A tryptophan on a beta strand, followed directly by two threonines, marks this site on a GFA family protein from Mesorhizobium. Nearby are a histidine, a methionine and several arginines. The binder is a 125-residue nanobody, numbered sequentially along its chain, as is the target. All structures and outcomes here come from computational prediction rather than measurement, and real binding may differ.

Target: MAHDPIDTLGKATRHNMLVKAECSCGNVRYCRSADLMMVYGGGADPLKLKFDCSRCKPQITITLLEVHPEHLPKRLMIHKPMKIDGKIHWTTERFRG

Starting nanobody: QVQLQESGGGTVQPGGSLKLSCSAAPERADSLENMGWFRQAPGQEREFVAGIELSFGSPYYADSVKGRFTISRDNAMNAVYLQMNSVKAEDTAVYYCAASEKKTGLDYAEDVDYWGQGTQVTVSS

This is the structural model for those sequences.
Amino acid sequence: MAHDPIDTLGKATRHNMLVKAECSCGNVRYCRSADLMMVYGGGADPLKLKFDCSRCKPQITITLLEVHPEHLPKRLMIHKPMKIDGKIHWTTERFRG
Amino acid sequence: QVQLQESGGGTVQPGGSLKLSCSAAPERADSLENMGWFRQAPGQEREFVAGIELSFGSPYYADSVKGRFTISRDNAMNAVYLQMNSVKAEDTAVYYCAASEKKTGLDYAEDVDYWGQGTQVTVSS
């Protein structure tokens, strides 16, 4: 029942979506929309989020994905942001479903 | 081909702190994507403790150490550190530095490409 475009983290979270951020250097980050929402707010546009890459001057492609195990990489790591003293810090964890 | 050197092991009281260090040999360290630690107590299988993605600097932890241990890195020295706080008797083990060229992480031992020789940590009351 997605009549509207999914243009906010709140909408992406209601649909249990992942945010995939792919840097031009080939580094990829998968995030749960709910985790991003806790840091950036439910009104934020997931396609406009900024992701840094330590290995390149990033050109980032952002894609929203539904959670379908057969369509996701095996041994997927989920990146989770946390704001500490106004700065975004990242941890990762094994995706378990 | 990548040599890992651990240091910092020793004896610590329960509730105390200890910091482990691991460095990768220079030049060949550029191929590494993940570094971290596993540990092995006598009669147990080697178990994952903590890892860090080198391209993102993002740490990940086993549930048993989350909130007590912190992994960090020094980009300039190709080194990672494990700060062990609030240590418990069950943390007693040989700690092995681990490294992987795989982007999928190293929280499974089968994904580890290079192992250190191990350093003993003993938590004694």

At the start, the binder's CDR2 lies against the target's strands, with F56 resting on N27, V28, R29 and H79, and P59 pairing its backbone with T92. In CDR1, E33 forms a salt bridge to target R55. In CDR3, D107 pairs with target R94, and E110 and D111 with target R75. This is the first working design, and each variant is built on and compared with the working design of the moment.

Variant 1, F56E/K103L/D111Y, is a far poorer predicted binder. The model cannot place it reliably, so only the old contacts offer clues. The mutations replace a well-packed ring with a charge, remove K103's hydrogen bond to target N27 and give up a salt bridge to target R75. Any of these could outweigh relieving the repulsion between K103 and target R55.

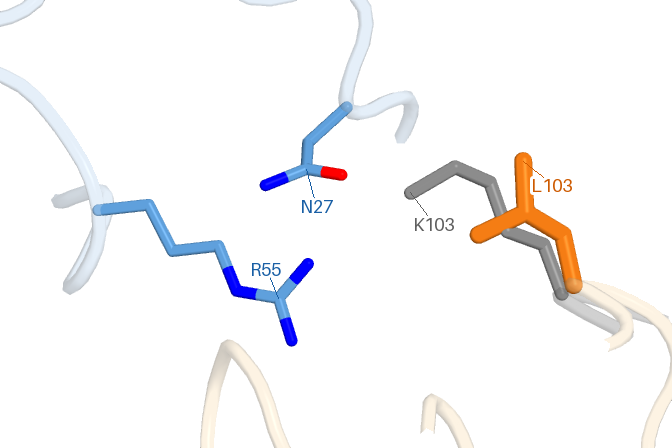
K103L near target N27 and R55, with the variant laid onto the earlier design's pose, the old side chain in gray, the new in orange and target residues in blue. In every panel, a dashed line is a polar contact in that particular model; the text goes by what most predictions agree on, which may be fewer bonds.

Variant 2, S58G, leaves predicted binding about the same. The serine packs against target W90 and T91, whereas glycine makes a backbone hydrogen bond to target T92, and binder E53 gains a bond to T92 too. These may offset the lost packing. The working design keeps serine.

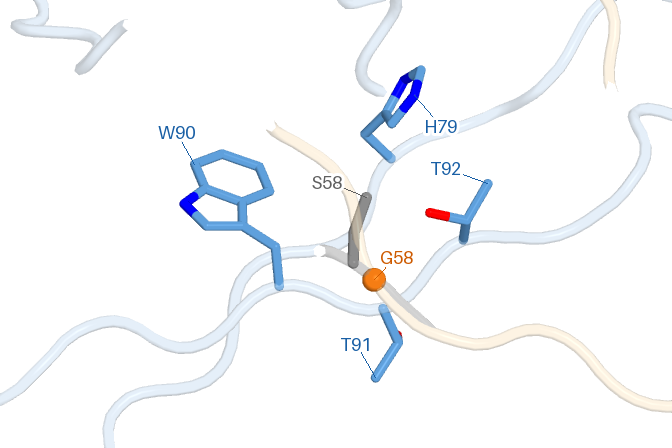
S58G beside target H79, W90, T91 and T92.

Variant 3, G105R/Y108V/E110D, is predicted to diminish binding sharply. No credible complex emerges. G105 and Y108 only graze the target's arginines, while E110 has a salt bridge to R75. An added arginine near target R94 could be repelled, and a shorter acid might not reach R75, but the effects cannot be separated.

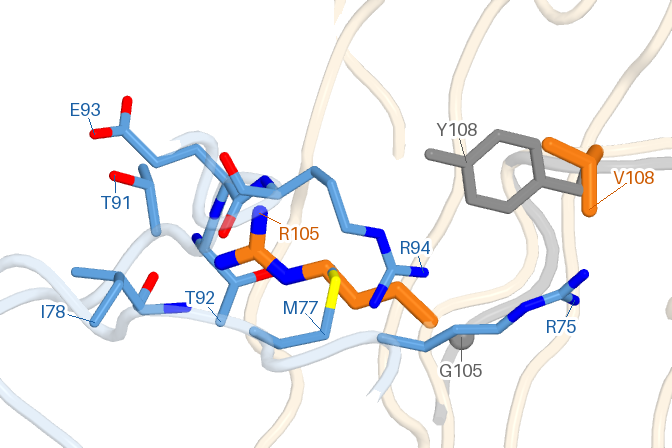
G105R and Y108V near target R75, M77 and R94, with the variant laid onto the earlier design's pose.

With S55A/G57A/P59T, variant 4 is a better predicted binder and becomes the working design. A55 keeps a backbone bond to target S54, adds another between the two backbones and packs on target N27 and R55. A57, like the glycine, only brushes target W90. T59 retains the pairing with target T92 and adds hydrogen bonds to the backbone of W90. Unlike proline, threonine has an amide hydrogen and a hydroxyl to donate, which suits an exposed strand edge.

Elsewhere, binder L54 bonds to target S54, F56 reaches target C53, and S58 gains a hydrogen bond to target H79 as E53 loses its own. E110 lets go of target R75. A closer CDR2 fit is the likely benefit, though no single mutation can be credited.

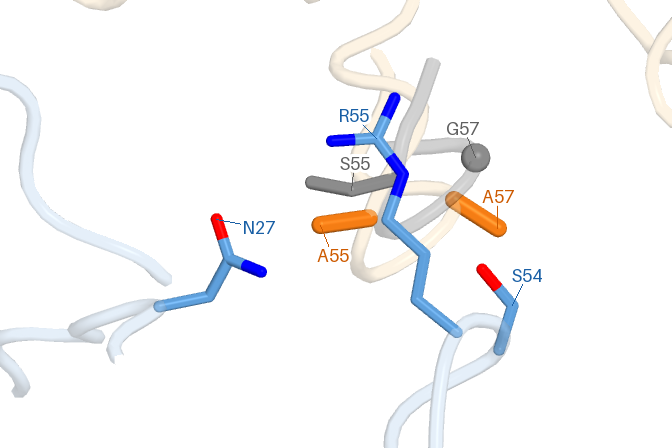
S55A and G57A with target N27, S54 and R55.

Variant 5, L54I/S58K/T59S, makes a much poorer predicted binder. Its placement is too uncertain to give new contacts. Binder L54 and T59 hold the target by hydrogen bonds involving backbone, and their replacements are conservative. The likelier problem is lysine at 58, a long cation where serine nestles among target H79, W90, T91 and T92.

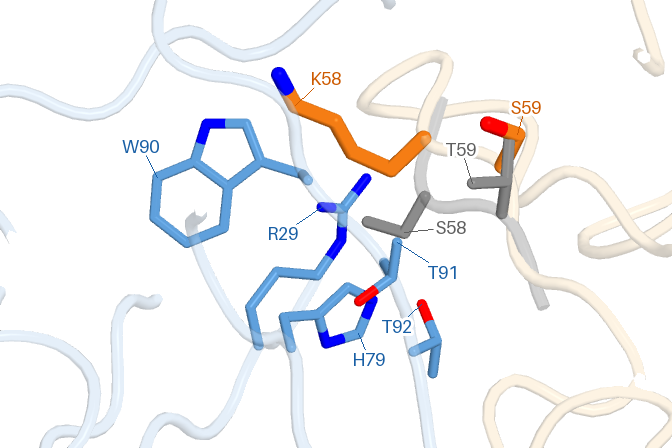
S58K and T59S among target R29, H79, W90, T91 and T92.

In variant 6, S58I/Y60N/Y108L is expected to diminish binding severely. Again there is no dependable pose. Isoleucine brings branched bulk to 58 and cannot hydrogen bond to target H79, and asparagine removes the ring that Y60 lays on target M77 and T92. Y108 has little contact to lose.

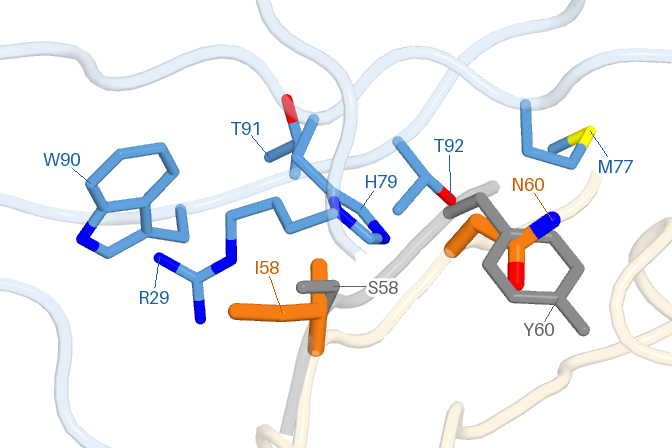
S58I and Y60N near target M77, H79, W90 and T92.

Variant 7 carries S58N alone and is a far poorer predicted binder. The model finds no convincing fit. Asparagine is polar and only modestly larger than serine, so the space beside target H79 and W90 appears very tight. That reading fits the earlier tolerance of glycine, and crowding here could account for variants 5 and 6 as well.

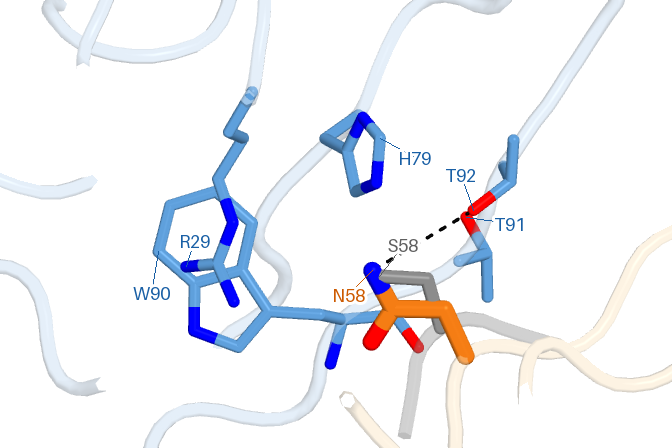
S58N with target R29, H79, W90, T91 and T92.

Variant 8, F56Y/S58M/D107G, is predicted to diminish binding greatly. It has no trustworthy pose. It adds a hydroxyl to the packed ring at 56, enlarges 58 and deletes the salt bridge to target R94. Methionine at 58 is suspect, but the other mutations may contribute.

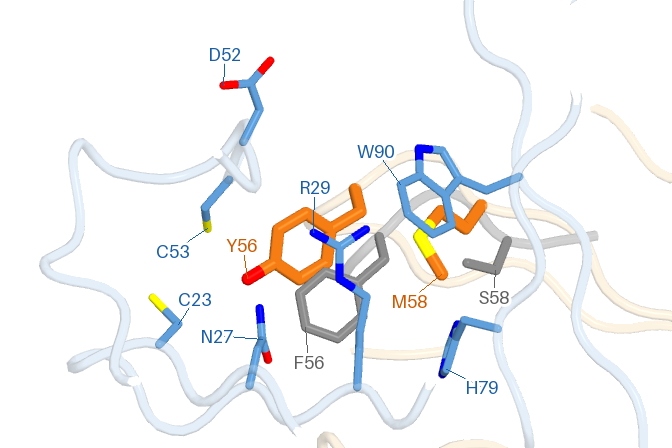
F56Y and S58M near target N27, R29, C53, H79 and W90.

L54A/T104Y/G105R, variant 9, also gives a much poorer predicted binder. The complex cannot be modelled with confidence. Binder L54 and T104 bond through their backbones to target S54 and R94, so their contacts say little about side chain preference. G105R, shared with variant 3, again puts positive charge near target R94, though it is not tested alone.

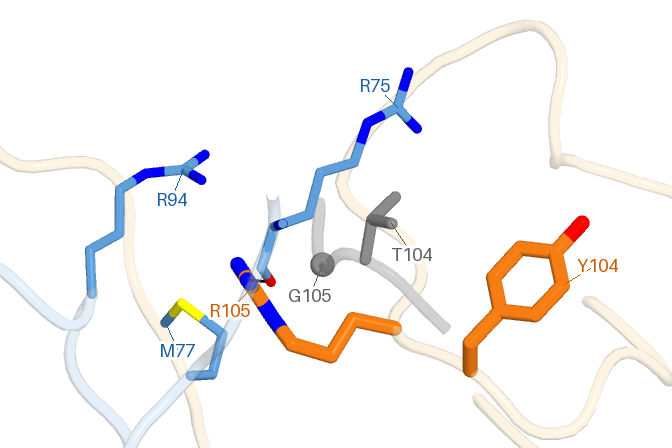
G105R and T104Y near target R75, M77 and R94.

Variant 10, F56Y by itself, is predicted to diminish binding. Tyrosine hydrogen bonds to the backbone of target N27 and touches D52, but no longer packs on V28 or H79. Binder S58 also loses its packing on H79, while Y108 gains some on target R75. The hydroxyl seems to shift the ring out of a better seat. The drop is milder than in variant 8, implicating the other mutations there.

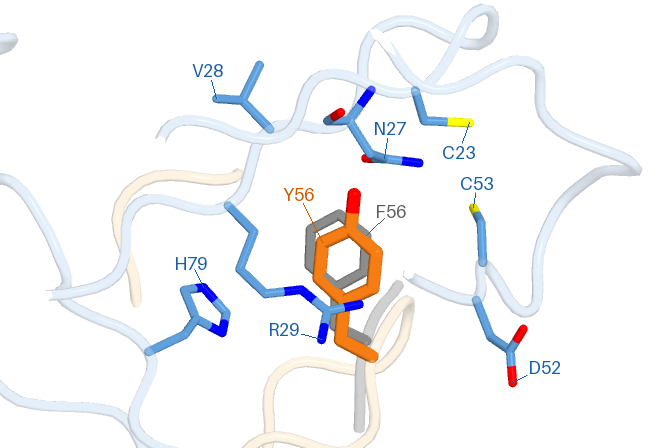
F56Y among target N27, V28, R29, D52, C53 and H79.

Variant 11, E33D, is a better predicted binder and is carried forward. The shorter acid gives up the salt bridge to target R55 and only skims R55 and N27, and binder T59 loses its side chain bond to the backbone of target W90. The contacts do not explain the gain, but they suggest this salt bridge is dispensable.

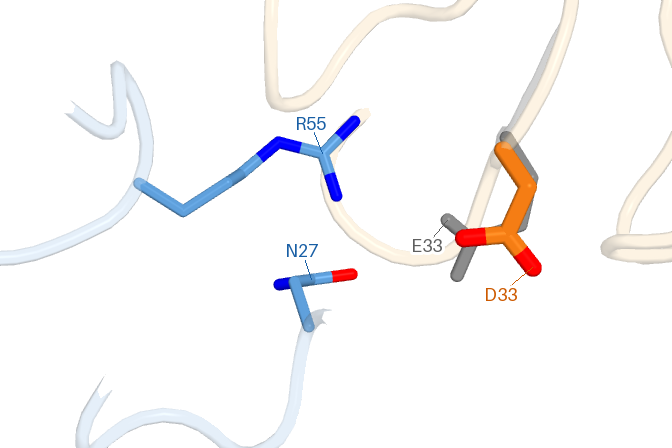
E33D beside target N27 and R55.

N34H, in variant 12, has no clear effect on predicted binding. Asparagine makes no steady contact, and histidine just reaches target M77, apparently too lightly to matter. The mutation is not kept at this point.

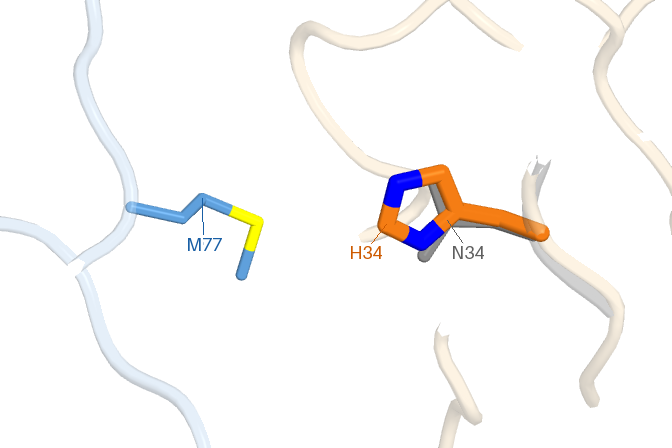
N34H near target M77.

Variant 13, D33N/N34H/T104Y, is predicted to boost binding and becomes the working design. N33 stays in light contact with target N27 and R55, and H34 with M77. Y104 keeps the backbone bond to target R94 and adds packing on R75, while binder K103 loses its bond to N27. An aromatic ring suits the flat, charged end of arginine, making tyrosine the most plausible contributor, although it is not isolated. Its presence here also points toward L54A or G105R as the trouble in variant 9.

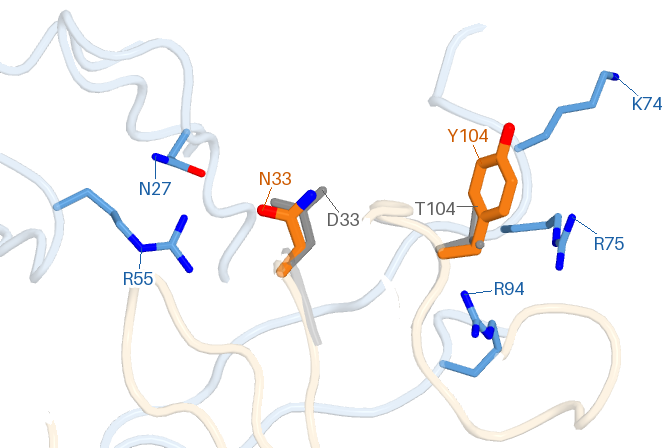
T104Y and D33N with target N27, R55, R75 and R94.

Variant 14, S58F/Y104D/G105D, is a far poorer predicted binder. No reliable arrangement is found. Acids near target R75 and R94 look complementary, but the variant also removes the tyrosine ring and puts phenylalanine into the narrow space at 58, which may be enough to explain the result.

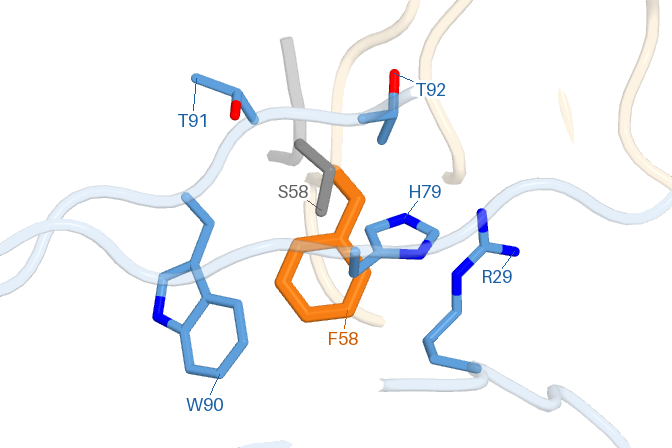
S58F among target R29, H79, W90, T91 and T92.

For variant 15, G105L is predicted to diminish binding. Where glycine only brushes target M77 and R94, leucine packs on both and on E93. Binder H34 also packs on M77, and framework R73 bonds to target S54. However, Y60 loses M77, Y104 loses its backbone bond to R94, and S58 loses packing on H79. The added bulk seems to displace useful contacts.

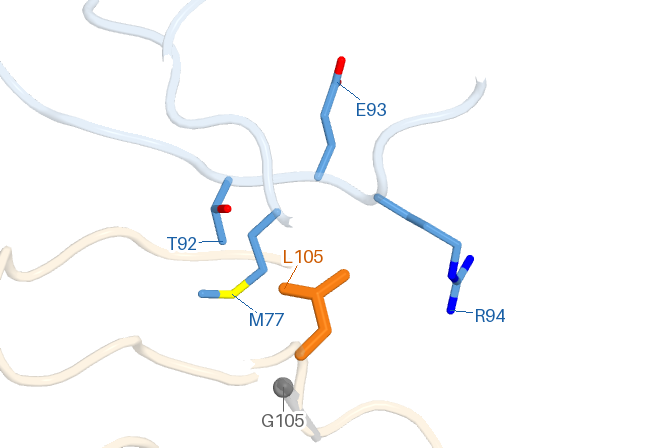
G105L against target M77, T92, E93 and R94.

Variant 16, R28I/K103R/G105L, is likewise a poorer predicted binder. Binder position 28 stays clear of the target, and R103 makes a hydrogen bond to target N27 that the lysine lacks in this background. L105 packs as before, with the same losses at S58, Y60 and Y104, and the new bond does not appear to compensate.

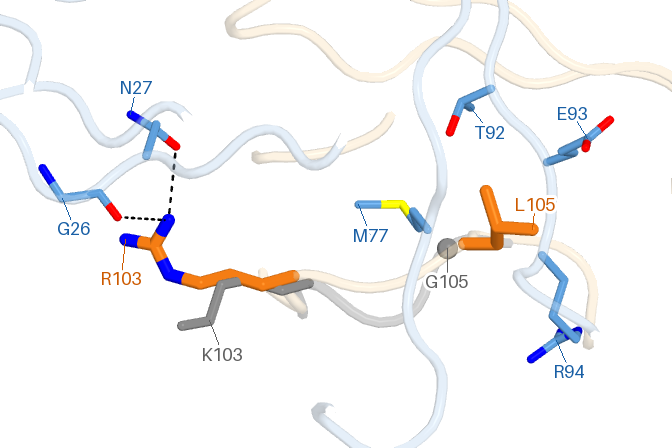
G105L and K103R with target N27, M77, E93 and R94.

With D30S/K103R/G105L, variant 17 is neither a better nor a poorer predicted binder, and is set aside. S30 loses the backbone bond that D30 makes to target R55. R103 and L105 repeat their contacts, binder R73 bonds to target S54, and the losses at Y60 and Y104 recur. This time S58 stays packed on target H79, which may be why leucine is tolerated. The contacts do not show how D30S would help.

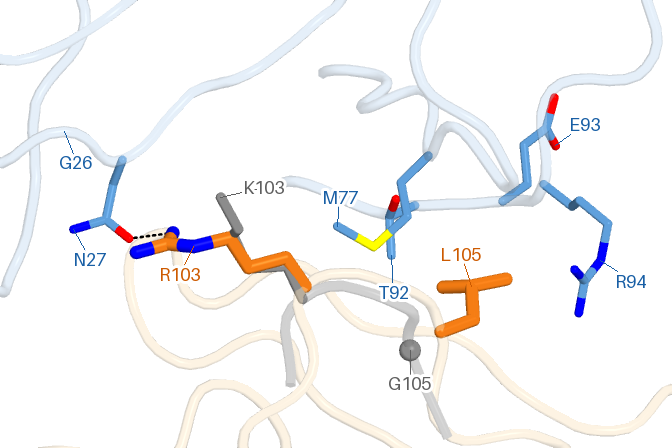
G105L and K103R near target N27, M77, T92 and R94.

Variant 18, L32W/N33E/E110R, leaves predicted binding essentially unchanged and is not adopted. W32 keeps the backbone bond to target R55, E33 restores the original salt bridge, and binder A55 packs on R55. R110 replaces an acid with no steady contact but brings positive charge near target R75. Gains and repulsion may cancel, or each may matter little.

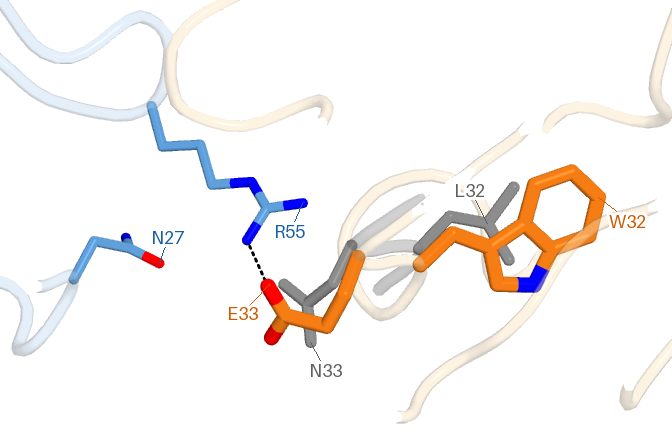
N33E and L32W beside target N27 and R55.

The best design overall is variant 13, which differs from the start by E33N/N34H/S55A/G57A/P59T/T104Y. It is a far better predicted binder than the starting nanobody, though its modelled interface is only moderately confident.

Final nanobody: QVQLQESGGGTVQPGGSLKLSCSAAPERADSLNHMGWFRQAPGQEREFVAGIELAFASTYYADSVKGRFTISRDNAMNAVYLQMNSVKAEDTAVYYCAASEKKYGLDYAEDVDYWGQGTQVTVSS

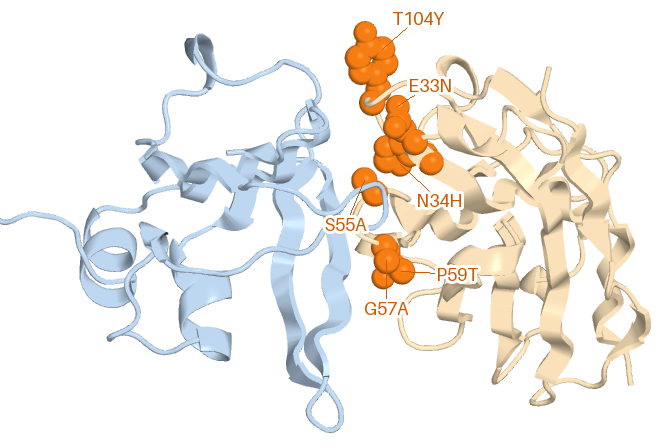
The whole final complex, with the target in pale blue, the binder in pale orange and side chains that differ from the start as orange spheres.

For this target, the predictions favor a closely fitted CDR2 that pairs its backbone with target S54, W90 and T92, as seen with alanine at binder 55 and threonine at 59. They prefer phenylalanine to tyrosine at 56, against target N27, V28, R29 and C53. Position 58 needs to be tiny: serine fits beside target H79, glycine is tolerated in the starting background, and every larger residue tried accompanies a large predicted loss. Y60 supplies an aromatic contact with target M77 and T92.

In CDR3, the favored arrangement has tyrosine at 104 against target R75, glycine at 105, and acids at 107 and 111 facing target R94 and R75, though neither acid is tested alone. CDR1 holds target R55 through the backbone at 30 and 32 and needs no salt bridge from 33. The predictions weigh against bulk at 58, probably against arginine at 105, and against new contacts that displace existing ones around target H79, M77 and R94.